Tuning an antibody against an Acidihalobacter HMA domain

How does an antibody grip a surface where a few greasy side chains lie scattered among charges? That is the problem posed by this site on an HMA domain-containing protein from Acidihalobacter, which spans several strands, the N-terminus and a highly charged tail. Every structure and outcome here is computed, and none has been checked by experiment.

The target: MQSFELQIGSMHCNGCALRLEQMLKRVSGVSAVKVSYQDGQARLIIDPDATSPEKLVALVTDAGFTAKTTLEGRRHDEHRT

The starting antibody Fv: VH: QVQLVQSGAEVKKPGSSVKVSCKASGGVGFDDLISWVRQAPGQGLEWMGWIIRGFDKANYAQKFQGRVIITADESSNTAYMELNSLKSEDTAVYYCAKRNLGSLDGTEETDDSHVDIWGQGTMVTVSS VL: DIVLTQTPLSLPVSLGDQASISCRSSQSLLKKKRKNTLHWYLQKPGQSPKLLIYKVSNRFSGVPDRFSGSGSGTDFTLKISRVEAEDLGVYFCSQITKNGSTTFGAGTKLELK

Folding the sequences together gives this model.
Amino acid sequence: MQSFELQIGSMHCNGCALRLEQMLKRVSGVSAVKVSYQDGQARLIIDPDATSPEKLVALVTDAGFTAKTTLEGRRHDEHRT
Amino acid sequence: QVQLVQSGAEVKKPGSSVKVSCKASGGVGFDDLISWVRQAPGQGLEWMGWIIRGFDKANYAQKFQGRVIITADESSNTAYMELNSLKSEDTAVYYCAKRNLGSLDGTEETDDSHVDIWGQGTMVTVSS
Amino acid sequence: DIVLTQTPLSLPVSLGDQASISCRSSQSLLKKKRKNTLHWYLQKPGQSPKLLIYKVSNRFSGVPDRFSGSGSGTDFTLKISRVEAEDLGVYFCSQITKNGSTTFGAGTKLELK
Repeated sequence: MQSFELQIGSMHCNGCALRLEQMLKRVSGVSAVKVSYQDGQARLIIDPDATSPEKLVALVTDAGFTAKTTLEGRRHDEHRT
Repeated sequence: QVQLVQSGAEVKKPGSSVKVSCKASGGVGFDDLISWVRQAPGQGLEWMGWIIRGFDKANYAQKFQGRVIITADESSNTAYMELNSLKSEDTAVYYCAKRNLGSLDGTEETDDSHVDIWGQGTMVTVSS
Repeated sequence: DIVLTQTPLSLPVSLGDQASISCRSSQSLLKKKRKNTLHWYLQKPGQSPKLLIYKVSNRFSGVPDRFSGSGSGTDFTLKISRVEAEDLGVYFCSQITKNGSTTFGAGTKLELK
């Protein structure tokens, strides 16, 4: 089991976070997920043999939200002016 | 440094319950796994279950399913193991242990499979 | 369900001897990335178990280099090149499954004589 975080945009209420959490819970290879509307993030425990951060970002994006990994977000933040 | 400090020894009657605490001092991540392991006198180690503290997600060994409840309190950095319907066979030292889960963000370690730190143990004696 | 079988269960030694402890898994521990999840612990009398070797062959911080681990798949070995008094106690091998459940071997007691 391994963990990672996603930064989630375009959540407008706690209901959006709960729906996204339920969607992610159903994905094969996701053992645990916690979506926070207040923090704009998802925390996940996954089986890296069954799924990947890239697949999960795509699923979140297809559901109408924006998503990026914490590492990707940090690299972009380092270049802001 | 991270240390795991457990609650003190307990003497219990058959049929009762015990709740052992395990407080982590220092930094414990949201994805750290707290495991519970027991050892009867003169015997080997027996895994009971774990909790992933930040997710409030627990898993139990089949032998203890229905009798053990593992919980965590994030505000106090404390995990709990409750064992119900105690029998004399439950007389043992109960340990908590912290494990790292690997992270997938970048070049970080991908191995999630070793135990780093053990608590001092809690003796639970079940006597009639 | 993985069963870990340790041999011997008791290993009498003299100080300065080389010691060798075996752990056999009922199933291969080899993953796609060739990672084995087998660990070794030492429990000295009256103490908690302590991590000695992780992922087959990696010594944990502060563990002397007289300890070495080897093996792959189903057969794993812990070796002590020169036994010291502080090495006496019970050695356990351990494996963690994909769902985080844990299996321990029955233990090998390293003792004098």

Numbering runs sequentially along each chain. Antibody residues are labelled heavy or light, and all others are the target's. Each variant is built on, and compared with, the best design so far, called the template.

Q: How does S to T at heavy position 103 affect recognition of the target?

A: Predicted recognition is essentially the same. The serine only grazes S3, while the threonine hydrogen-bonds to Q2 through its backbone, apparently for little gain.

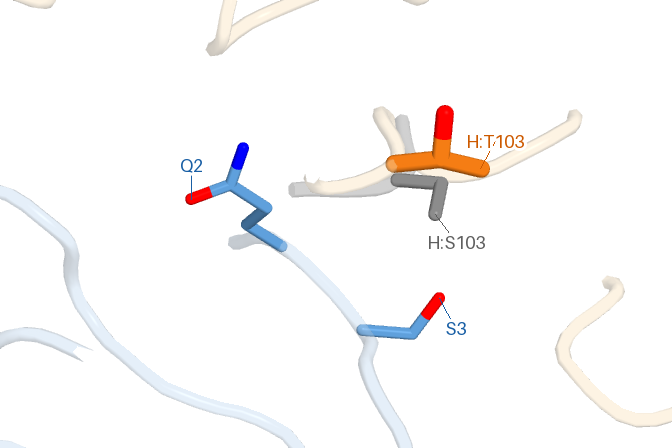
Heavy S to T at position 103 beside Q2 and S3, with the old side chain gray, the new one orange and target residues blue. These views use one predicted model apiece and draw its polar contacts as dashes; the text counts only contacts that most of the models share.

Q: Does L to W at heavy position 104 cost any binding?

A: No, predicted binding holds. Leucine rests against Q2, F4 and P53. Tryptophan keeps P53, reaches T69 and bonds backbone to backbone with S3, while light R34 gains a salt bridge to D49. The gains and losses seem to cancel.

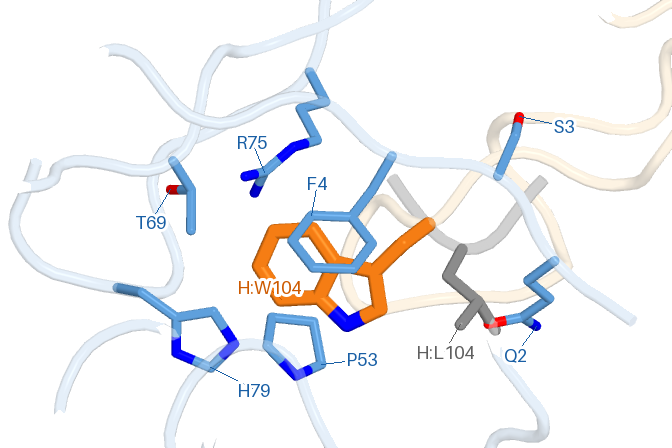
Heavy L to W at position 104, with Q2, S3, F4, P53 and T69.

Q: With G to R at light position 100, how would the binder fare?

A: Likely on par with the template. Glycine hardly meets M1, whereas arginine lies against it and hydrogen-bonds to its backbone. The pose shifts, with no net benefit.

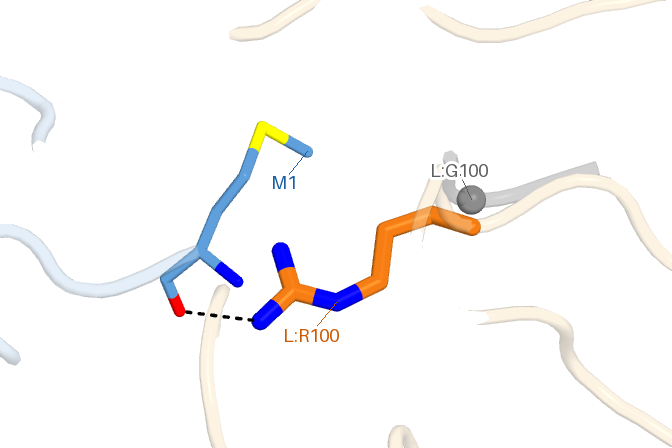
Light G to R at position 100 near M1, with the old binder overlaid on the new pose.

Q: Does G to L at heavy position 54 hurt binding?

A: No, modelled binding is essentially unchanged. Side-chain packing on K34 replaces a backbone hydrogen bond to it. Heavy F30 picks up S3 and heavy F55 loses L44, so the trade looks even.

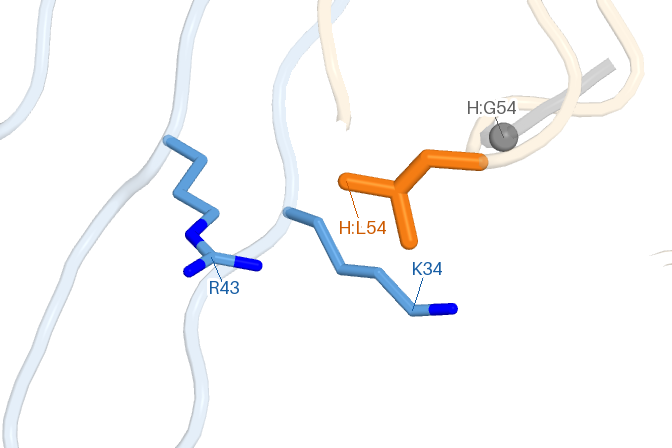
Heavy G to L at position 54, with K34 and R43.

Q: Does F to W at heavy position 30 hold the target more firmly?

A: Yes, more firmly, the prediction says. Phenylalanine touches E5 and R43. Tryptophan keeps both, extends to S3 and F4, and hydrogen-bonds to E5. A broader ring with an NH donor plausibly suits this partly polar strand surface. This variant becomes the template.

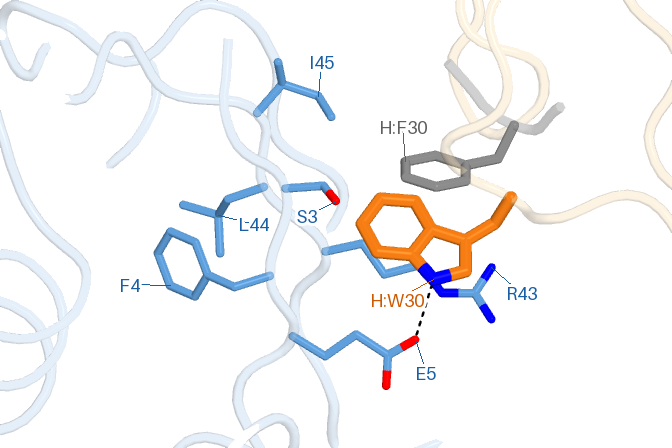
Heavy F to W at position 30, with S3, F4, E5 and R43.

Q: Would F to K at heavy position 55, together with N to L at light position 99, leave binding unaffected?

A: No, predicted binding drops sharply. In the template, heavy F55 covers A32, V33, K34, R43, L44 and I45, and light N99 brushes M1. The variant cannot be placed reliably on the target. A lysine beside positive K34 and R43 is a plausible culprit, but neither swap is tested alone.

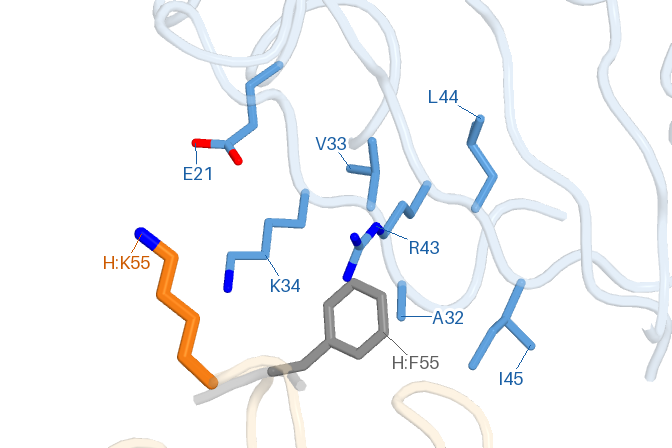
Heavy F to K at position 55, with A32, K34, R43 and I45.

Q: What do N to R at heavy position 100 and S to Y at heavy position 103 do for recognition?

A: Predicted recognition improves. Neither old residue makes a lasting contact in the template. In a shifted pose, the tyrosine lies against S3 and R74, heavy D31 forms a salt bridge with R74, and heavy I52 meets M1. The new arginine sits near R74 too, which would ordinarily repel it. The credit belongs to the pair, and both swaps enter the template.

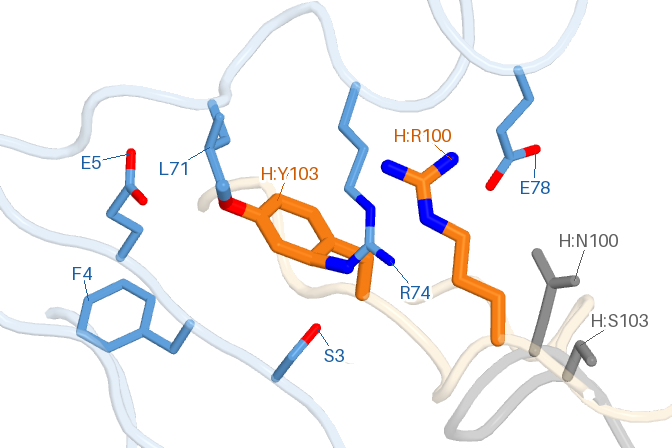
Heavy N to R at position 100 and S to Y at position 103, with S3 and R74, the old binder overlaid on the new pose.

Q: Does L to V at heavy position 104 cost anything?

A: No, computed binding holds. The shorter valine keeps Q2 but loses P53, and heavy R100 no longer crowds R74. With tryptophan also tolerated, size seems to matter little here.

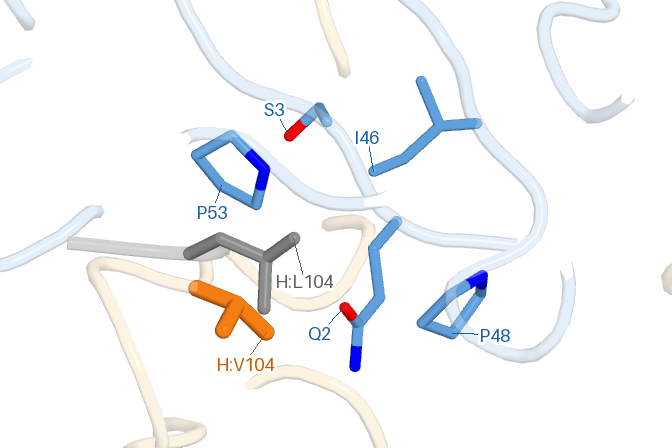
Heavy L to V at position 104, with Q2 and P53.

Q: How would a binder carrying F to V at heavy position 55 compare?

A: Likely level with the template. Valine retains A32, K34 and R43 but gives up V33, L44 and I45, and heavy G54 loses its bond to K34. As the pose moves, heavy W30 trades F4 for E5 and I45, which may compensate.

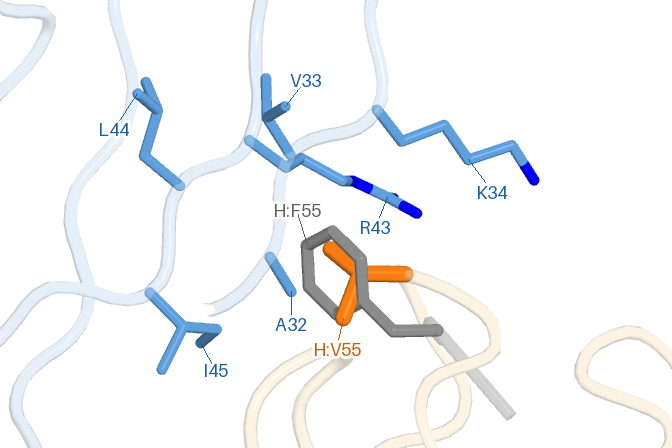
Heavy F to V at position 55, with A32, K34, R43 and I45.

Q: Does N to P at light position 99 hurt binding?

A: Yes, it is predicted to hurt. The faint touch on M1 disappears, as does the backbone hydrogen bond between neighbouring light K98 and M1. Proline's rigid ring may distort the loop, and added contacts from heavy W30 and L104 do not make up for it.

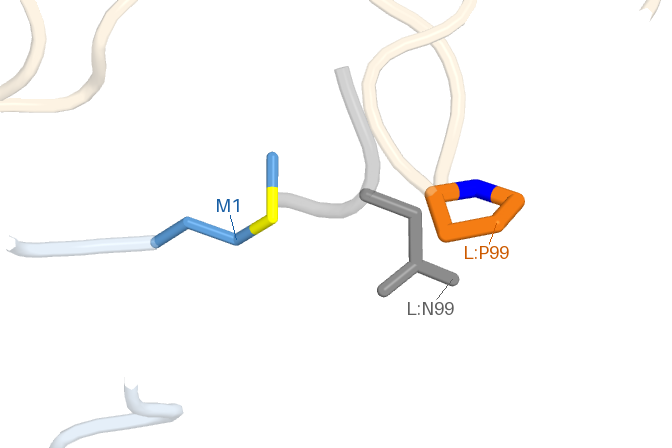
Light N to P at position 99, near M1.

Q: Does R to E at heavy position 100 leave the target more firmly bound?

A: No, less firmly in the model. Glutamate removes the like-charge encounter with R74, hydrogen-bonds to H76 and forms a salt bridge with R80. These contacts look favorable and do not explain the loss. The template keeps its arginine.

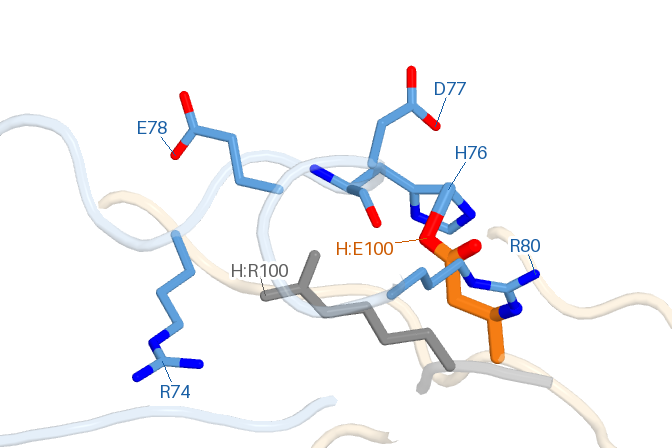
Heavy R to E at position 100, with R74, H76 and R80.

Q: Is binding indifferent to E to T at heavy position 108?

A: No, it is expected to rise. Neither residue holds a steady contact, so the effect is probably indirect, through the loop's shape or charge. Heavy G102 gains a hydrogen bond to S3, and heavy Y103 packs against E5 and bonds to its backbone. Heavy D31 and R100 both part from R74. The swap joins the template.

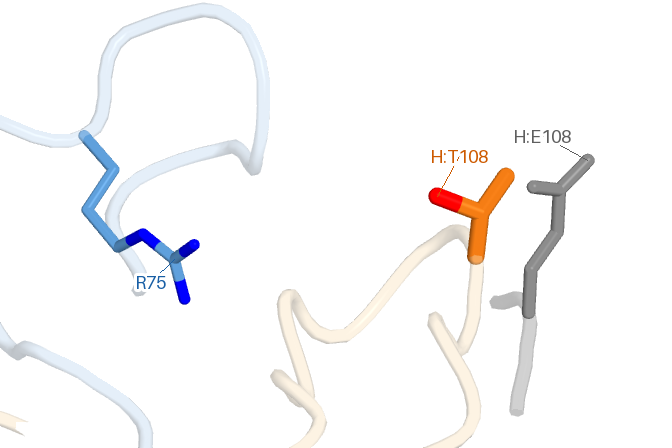
Heavy E to T at position 108, with R75.

Q: What is the effect of G to Y at heavy position 54 on recognition?

A: It improves in the prediction. Unlike the earlier leucine, tyrosine keeps the backbone bond to K34 while packing against both K34 and R43. Aromatic rings pair well with long, positive side chains, which may outweigh losses elsewhere, including heavy Y103's bond to E5. The tyrosine is carried forward.

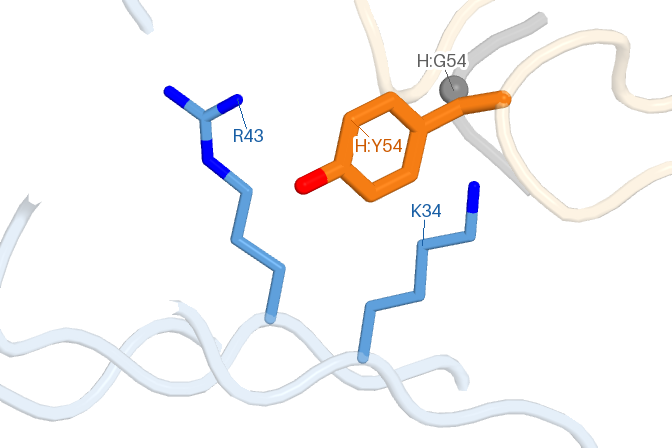
Heavy G to Y at position 54, with K34 and R43.

Q: Does G to V at heavy position 106 cost any binding?

A: No cost is predicted. Glycine only skims F4, P53 and E54, and valine finds no steady partner. Heavy Y103 loses G73, apparently harmlessly.

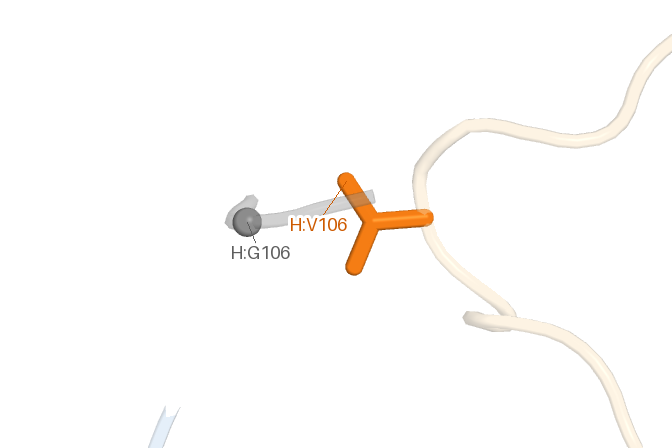
Heavy G to V at position 106, the old binder overlaid on the new pose, with no target residue close enough to draw.

Q: How would the binder fare with K to L at heavy position 57?

A: Probably as well as the template. Lysine leans on S31, while leucine just brushes S31 and A32. Heavy D105 gains L71 and heavy Y103 loses G73. The lysine's charge appears dispensable.

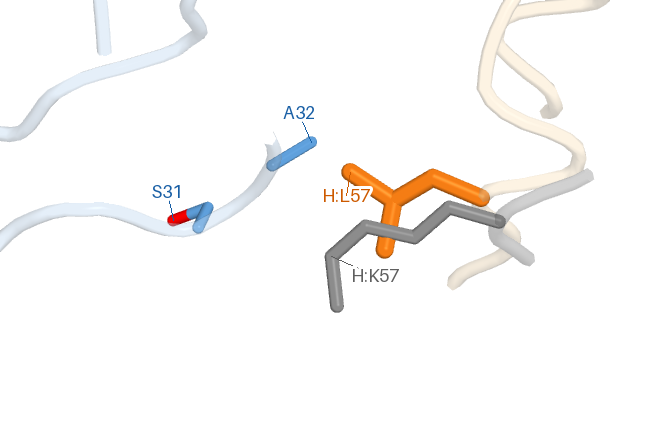
Heavy K to L at position 57, with S31 and A32.

The best design carries heavy W30, Y54, R100, Y103 and T108, with the light chain unchanged. Its interface is modelled with confidence, and it is predicted to bind far better than the start.

Its sequence: VH: QVQLVQSGAEVKKPGSSVKVSCKASGGVGWDDLISWVRQAPGQGLEWMGWIIRYFDKANYAQKFQGRVIITADESSNTAYMELNSLKSEDTAVYYCAKRRLGYLDGTTETDDSHVDIWGQGTMVTVSS VL: DIVLTQTPLSLPVSLGDQASISCRSSQSLLKKKRKNTLHWYLQKPGQSPKLLIYKVSNRFSGVPDRFSGSGSGTDFTLKISRVEAEDLGVYFCSQITKNGSTTFGAGTKLELK

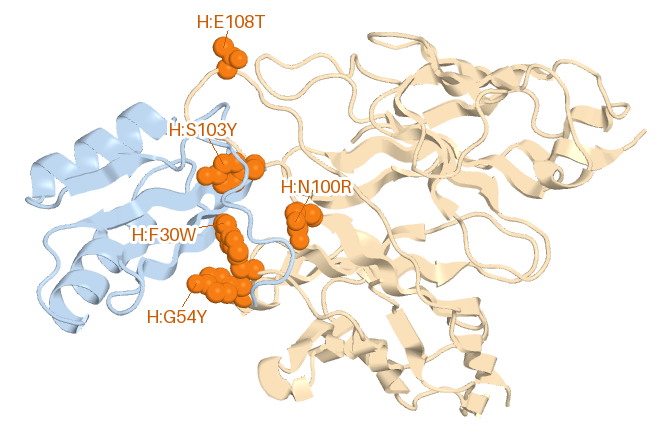
The final complex, with the target pale blue, the binder pale orange and the changed side chains as orange spheres.

What does this target want? The predictions favor aromatic rings on its strands: tryptophan at heavy 30 against S3 and R43, and tyrosine at heavy 54 against K34 and R43. Heavy 55 suits a hydrophobic side chain, with phenylalanine covering more than valine, though both serve. Tyrosine at heavy 103, beside S3, is favored in combination with arginine at heavy 100.

Around these, hydrophobic heavy W50, I52 and L101 cover M1 and I45. Heavy D31, G102 and L104 hydrogen-bond to S3, and light K98 holds M1 backbone to backbone. Heavy 57, 104 and 106 and light 100 tolerate the swaps tried.

The predictions argue against glutamate at heavy 100 or 108, proline at light 99, and lysine at heavy 55 combined with leucine at light 99. A new salt bridge to the charged tail is no guarantee of better predicted binding.